The surface this nanobody covers on its target, a thermonuclease family protein from the Brucella/Ochrobactrum group, is made mostly of β-strands and the loops beside them. Small and branched aliphatic side chains lie along the strands, with backbone groups nearby available for hydrogen bonding. Every structure here, and every verdict on whether an edit strengthens, weakens or preserves binding, is computed rather than measured.

Target sequence: MRETPSSSSFYAPSDAKTVTKPAKPSGSIAGRASVIDADTIEIHGQRIRIWGIDAPEGAQTCKDASGSEYRCGQIGSMKFASYLDEAQPIICAQRDVDRYSRIVASCVNTIGQDLATWLVRNGHALDWPMYSKGAYSRAQSEAKNRKAGIWQGTFVEPWEWRKLRKGAM

Starting nanobody: EVQLVESGGGLVQPGGSLTLSCAASGFTFSTYLLAWYRQAPGKKRELVAYITDDGDTYYMKSVKGRFTISRDNAKNSVYLQMNSLRAEDTAVYYCAAPGGGRPGFYWGQGTLVTVSS

Structure prediction before any mutation:
Amino acid sequence: MRETPSSSSFYAPSDAKTVTKPAKPSGSIAGRASVIDADTIEIHGQRIRIWGIDAPEGAQTCKDASGSEYRCGQIGSMKFASYLDEAQPIICAQRDVDRYSRIVASCVNTIGQDLATWLVRNGHALDWPMYSKGAYSRAQSEAKNRKAGIWQGTFVEPWEWRKLRKGAM
Amino acid sequence: EVQLVESGGGLVQPGGSLTLSCAASGFTFSTYLLAWYRQAPGKKRELVAYITDDGDTYYMKSVKGRFTISRDNAKNSVYLQMNSLRAEDTAVYYCAAPGGGRPGFYWGQGTLVTVSS
């Protein structure tokens, strides 16, 4: 059973000028998706934050197996874009609206794969326990064991990286 | 508990028609998108069609013009009318819906459609 509608939510900024209604707490959105970054997509002008995961920021670097730095945020976004392009359209079920008025959703592609699971399993995003309650912990263990994506070397968790960056300013 | 139960599969001749049904329970059916996927032997599962809560439909190119998806919110059911069936439509057909409270979609166990002379 769906919860009662949220009292204060908006669709993403691309809709703000033309739509003033609160976002529906249990809506669905489907269509061709473009990648904004490794945890955010856009469908029909609506920004969608993928539920339960957190990806390295665009400016974030990681270390590869040899200890050399690489731009893991940008690489993850590029890998995600290639993955999505091969499996359109994308179907999303809204789970929430965040404090930035973005739709937060679980999404699947044309072959039935959950996008968050794919991102975590391939080491392009992390399970974010504050939100997911460990929903992607198995996928993350698989990525770590295979040394996939960011697990090929060392990295700072995206939520910690953001704190460190703000503290260095 | 969320359940999706497909029915209506069977053996049909090329050019024939078949209607698949999916009965849903355990969630608020009328507010969710419903989809049909299929998986042919040795192939990855693929989307066939979806219908939104507002009634908008989408069909993959391979089935557009031959298949029609519809829903009956009073009966918590989604249907797939399949016309002009071809051998390449042979597959297990799955009903799918997004699930509240957990990641991903709920899937039924599937119903087999065989198109053969």

Numbering runs sequentially along each chain and follows no antibody scheme. In the starting model, much of the contact comes from the binder's framework. Its Tyr37 hydrogen bonds to the backbone of target Asn109 and lies against Thr110, Ile111 and Gly112, while its Leu47 touches target Pro89 and pairs backbone to backbone with Thr110. The CDRs gather around target Ile91 and reach out to Arg95 and Trp51. Each variant is a single edit to the parent sequence, meaning the best design at that point.

Y50I replaces a CDR2 tyrosine that rests on target Ala30 and Ile91. Following this edit, the complex shows impaired binding in the prediction. The variant has no reliable pose, so I can only infer that a short, branched side chain is a poor substitute for the broad ring.

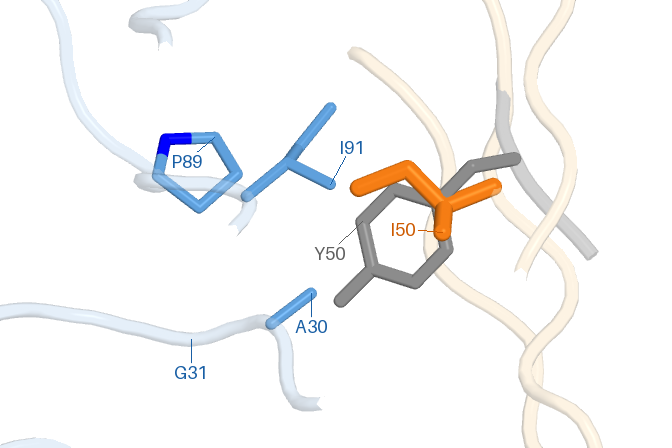
Y50I near target Ala30, Pro89 and Ile91, with the old side chain gray, the new one orange and target residues blue. In every panel, a dashed line is a polar contact in that particular model; the text counts only contacts that most of the models share.

P98W puts tryptophan in place of a CDR3 proline that touches target Ala93. The predicted affinity trails that of the parent sequence. The binder's placement is uncertain, leaving no contacts to read, but the indole may be too bulky for the space.

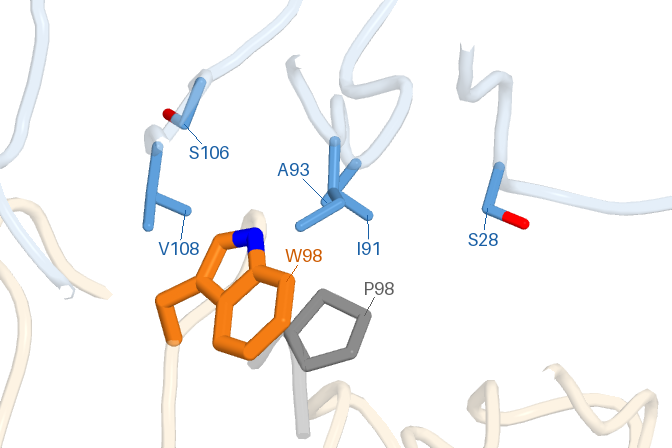
P98W with target Ile91, Ala93, Ser106 and Val108.

Y50L exchanges the ring over target Ala30 and Ile91 for leucine. Computed scoring against the target places it far below the parent sequence. No trustworthy geometry emerges. Leucine is amply hydrophobic, which suggests that this position depends on shape as well as on nonpolar character.

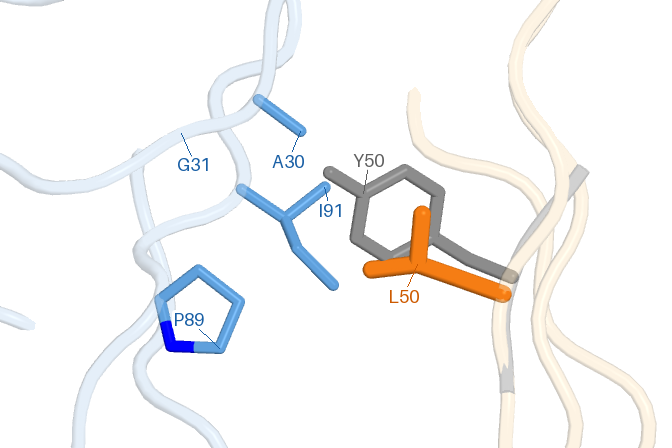
Y50L with target Ala30, Pro89 and Ile91.

Y32R brings a positive charge into CDR1, where the tyrosine only grazes target Ser28. Put simply, the binder is predicted to stick just as before, and the parent sequence is retained. Arginine brushes the same serine, so the position is probably too peripheral for the swap to matter.

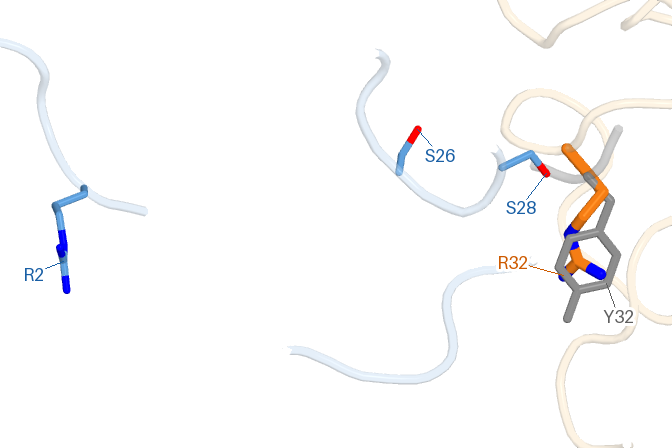
Y32R with target Arg2, Ser26 and Ser28.

Y50M offers target Ala30 and Ile91 a flexible methionine where they had the tyrosine ring. With this edit applied, binding is expected to be greatly reduced. The model does not settle on a convincing arrangement. Apparently even a chain that can adapt its shape fails to replace a flat, rigid face.

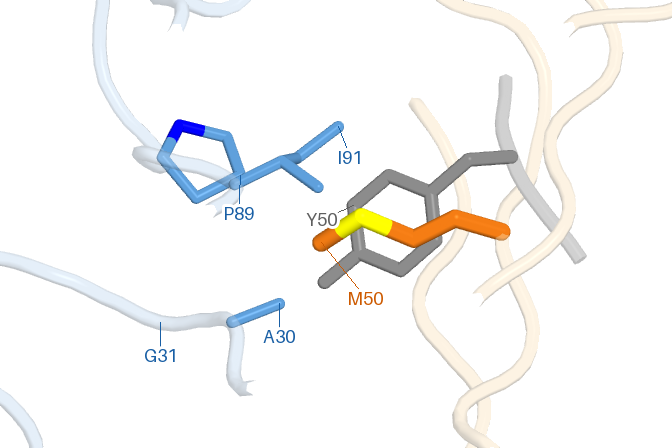
Y50M with target Ala30, Pro89 and Ile91.

F105I shrinks a CDR3 phenylalanine that lies on target Ile91 and Val108. The variant likely ranks alongside the parent sequence as a binder, and is not carried forward. Isoleucine keeps the Val108 contact and gives up Ile91, which binder Pro98 now touches. That redistribution may be why losing the ring costs nothing evident.

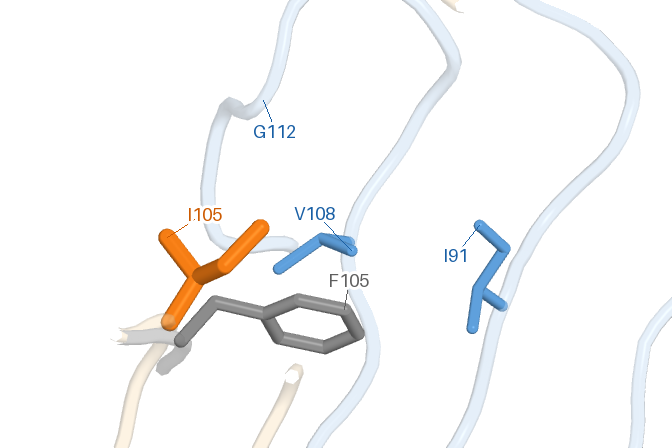
F105I with target Ile91, Val108 and Gly112.

D53E adds a methylene to a CDR2 aspartate that has no persistent contact with the target. Following this edit, the modelled complex shows improved binding, and the variant becomes the parent sequence. Glu53 lies against target Ser26 and hydrogen bonds to the backbone of Gly27. Since the charge is unchanged, the gain probably comes from reach: the carboxylate can now get to the target.

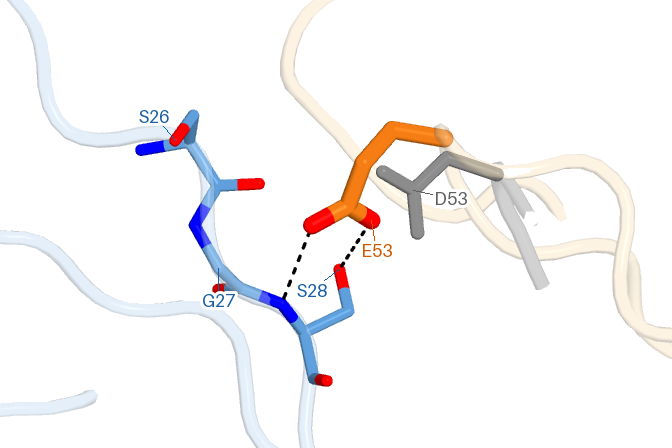
D53E with target Ser26, Gly27 and Ser28.

Y58I replaces the CDR2 tyrosine that leans on target Pro89. The computed affinity about equals that of the parent sequence, which stays as it is. Ile58 makes no lasting contact, but binder Met60 now meets Pro89 and may make up the difference.

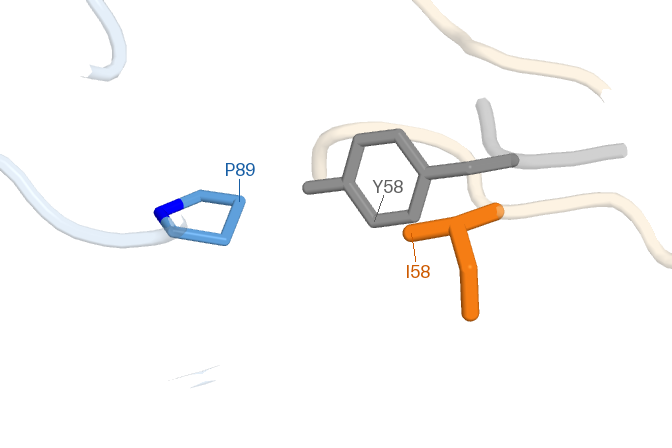
Y58I with target Pro89.

P98F places a phenyl ring where the binder's proline touches target Ala93. Scoring of the model puts it far above the parent sequence, so Phe98 is carried forward with Glu53. The ring sits on target Ile91 and Val108, whose branched aliphatic side chains are natural partners for it.

The neighbours adjust. Binder Leu33 and Gly101 lose their backbone hydrogen bonds to target Ser28 and Arg95, respectively, and binder Phe105 leaves target Ile91. I infer that covering this hydrophobic patch outweighs those losses, and that a single ring fits where the larger tryptophan may not.

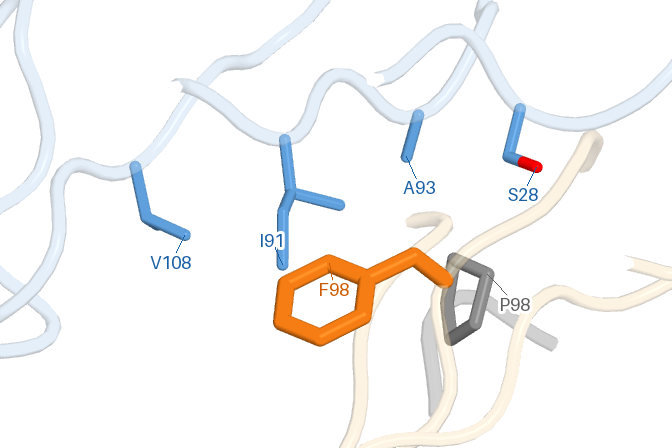
P98F, with the old binder laid onto the new pose, beside target Ser28, Ile91, Ala93 and Val108.

F98Y adds a hydroxyl to that ring on target Ile91 and Val108. In short, the binder is predicted to stick much less tightly. No dependable pose shows why. A hydroxyl both lengthens the side chain and needs a hydrogen bonding partner, and either could be costly in a snug, nonpolar site.

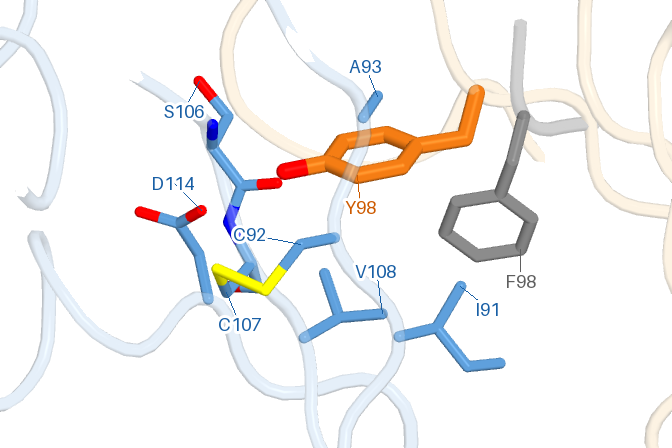
F98Y with target Ile91, Ala93, Ser106, Val108 and Asp114.

F29I changes a CDR1 phenylalanine that makes no regular contact with the target. With this edit applied, predicted binding is maintained, and the parent sequence stands. Ile29 also stays clear of the target, as one would expect of a position that usually faces into the nanobody's own fold.

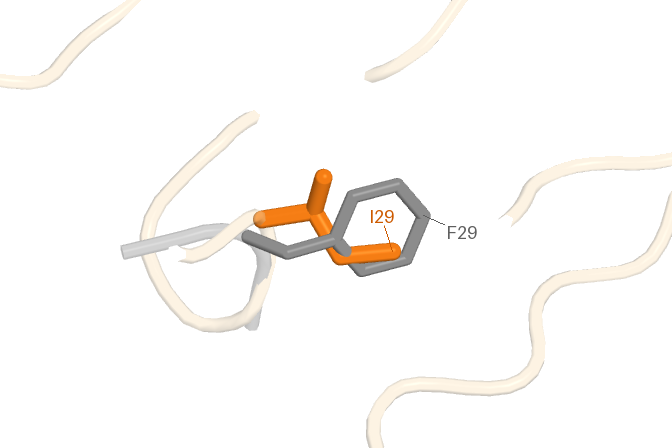
F29I, with no target residue close enough to be drawn.

F98L trades the ring on target Ile91 and Val108 for a smaller aliphatic group. The variant likely ranks below the parent sequence as a binder. Leu98 keeps both partners and adds target Cys92 and Ala93, while binder Leu47 gains target Ile91, so the contacts alone do not explain the drop. Perhaps the flat ring fills the space better, even though leucine touches more neighbours.

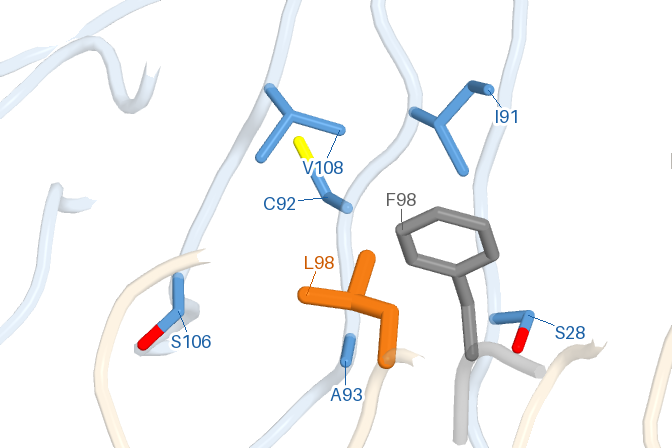
F98L with target Ile91, Cys92, Ala93 and Val108.

F105G removes a side chain that, in the current parent sequence, rests on target Ala93 and Ser106. Following this edit, the complex shows greatly improved binding in the prediction, and Gly105 joins Glu53 and Phe98 in the parent sequence. The glycine has no stable contact of its own. Elsewhere, binder Glu53 gains packing against target Gly27, binder Met60 meets target Pro89, and the backbone of binder Gly100 hydrogen bonds to target Arg95.

My reading is that once Phe98 occupies the hydrophobic patch, a second ring nearby gets in the way, and removing it lets CDR3 and the rest of the binder settle. The neutral F105I had already suggested that this ring is dispensable. Glycine's backbone freedom may also help, though its benefit is seen only with Phe98 present and is untested without it.

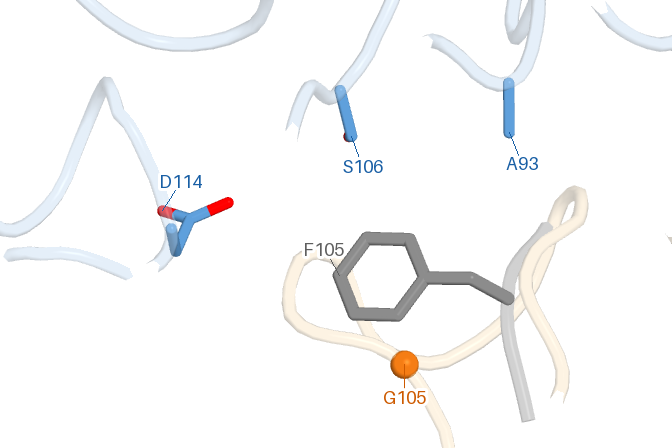
F105G with target Ala93, Ser106 and Asp114.

Y50F takes the hydroxyl off the tyrosine covering target Ala30 and Ile91. The predicted affinity roughly matches that of the parent sequence, which keeps Tyr50. Phenylalanine preserves both contacts. Set beside the losses with isoleucine, leucine and methionine in the starting design, this points to the aromatic ring as the part that matters.

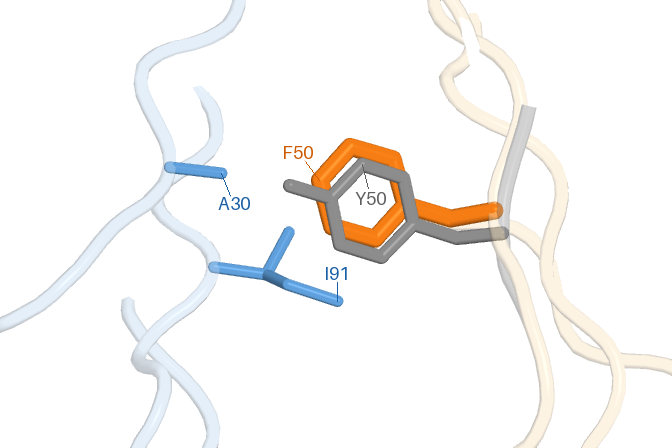
Y50F with target Ala30 and Ile91.

L33Y enlarges a CDR1 leucine that sits against target Ser28 and Ile91. Computed scoring places it far below the parent sequence. Tyr33 keeps that packing and hydrogen bonds to the backbone of target Ser28 and Ile29, and binder Pro103 picks up target Tyr136. However, binder Glu53 loses its packing on target Gly27 and the hydrogen bonds it makes in the parent sequence to the backbone and side chain of Ser28. The tyrosine seems to compete for the same stretch of target, displacing interactions worth more than those it brings.

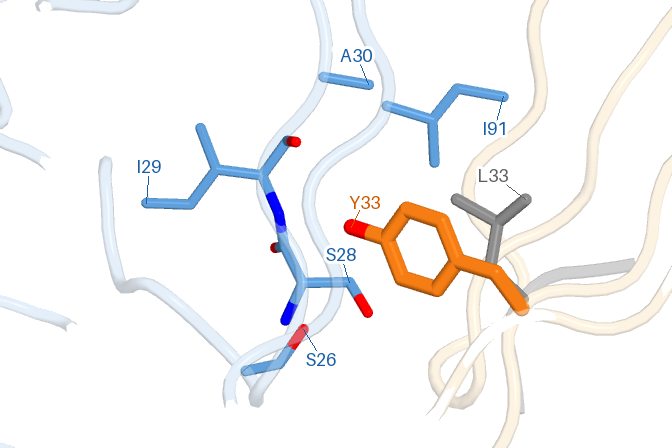
L33Y with target Ser28, Ile29, Ala30 and Ile91.

Y58F removes the hydroxyl from the ring beside target Pro89. Put simply, the binder is expected to hold on about as tightly as before, and the edit is not kept. Phe58 still lies on the proline, so the hydroxyl appears to contribute little.

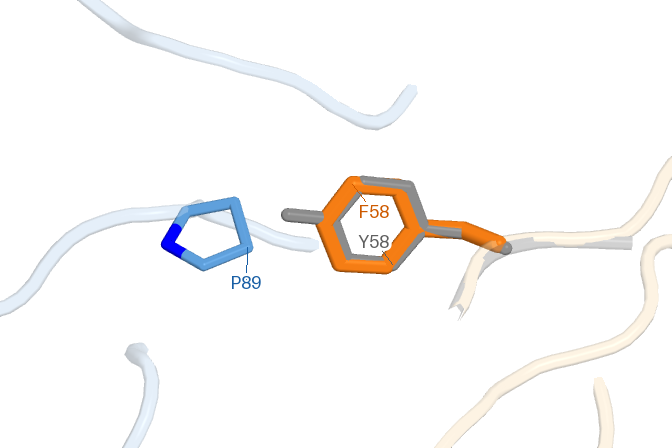
Y58F with target Pro89.

G100A adds a methyl group to a CDR3 glycine whose backbone hydrogen bonds to target Arg95. With this edit applied, modelled binding is maintained, and the parent sequence is unchanged. Ala100 makes the same bond, which suggests that the loop takes a small side chain without losing its useful shape.

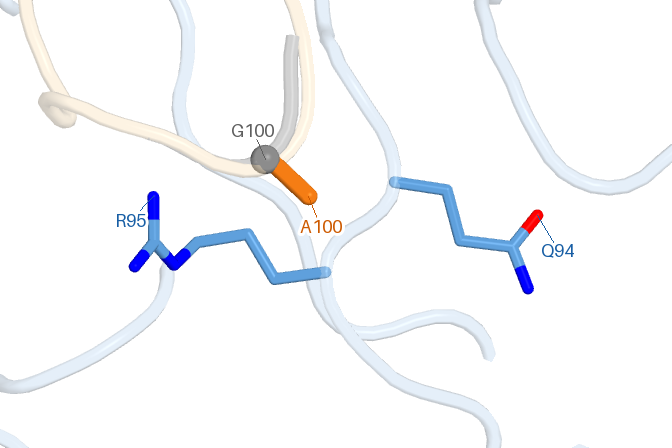
G100A with target Gln94 and Arg95.

The best design overall carries D53E, P98F and F105G. It is predicted to bind far better than the starting nanobody, and its interface is modelled with confidence.

Final sequence: EVQLVESGGGLVQPGGSLTLSCAASGFTFSTYLLAWYRQAPGKKRELVAYITEDGDTYYMKSVKGRFTISRDNAKNSVYLQMNSLRAEDTAVYYCAAFGGGRPGGYWGQGTLVTVSS

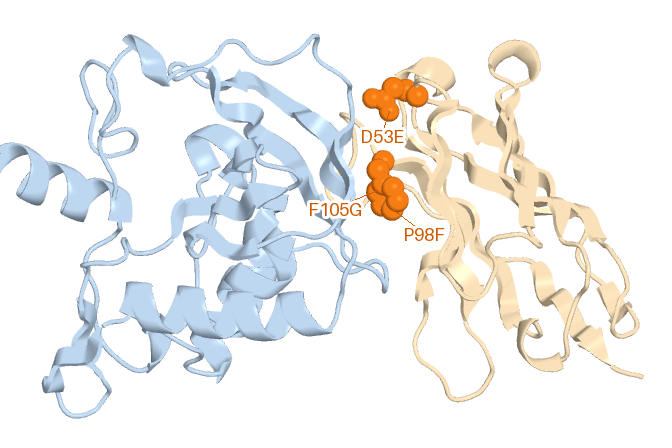
The whole final complex, with the target pale blue, the binder pale orange and the side chains that differ from the start shown as orange spheres.

For this target, the predictions favor a closely fitted hydrophobic centre around its Ile91. The binder does best with phenylalanine at 98, covering target Ile91 and Val108, and with tyrosine or phenylalanine at 50, covering target Ala30 and Ile91. Leu33 completes that cluster. Alongside it, the unedited framework residues Tyr37, Arg45, Leu47 and Trp107 hold the target loop from Asn109 to Gly112.

At the edges, the predictions favor glutamate at binder position 53, long enough to reach target Gly27 and Ser28, and a CDR3 backbone able to hydrogen bond to target Arg95, with glycine at 105 accompanying Phe98. Binder positions 29, 32, 58 and 100 tolerate the substitutions tried without gaining from them. What the models disfavor is a nonaromatic side chain at 50, a larger, more polar or smaller replacement for Phe98, and a tyrosine at 33 that makes its hydrogen bonds at the expense of Glu53.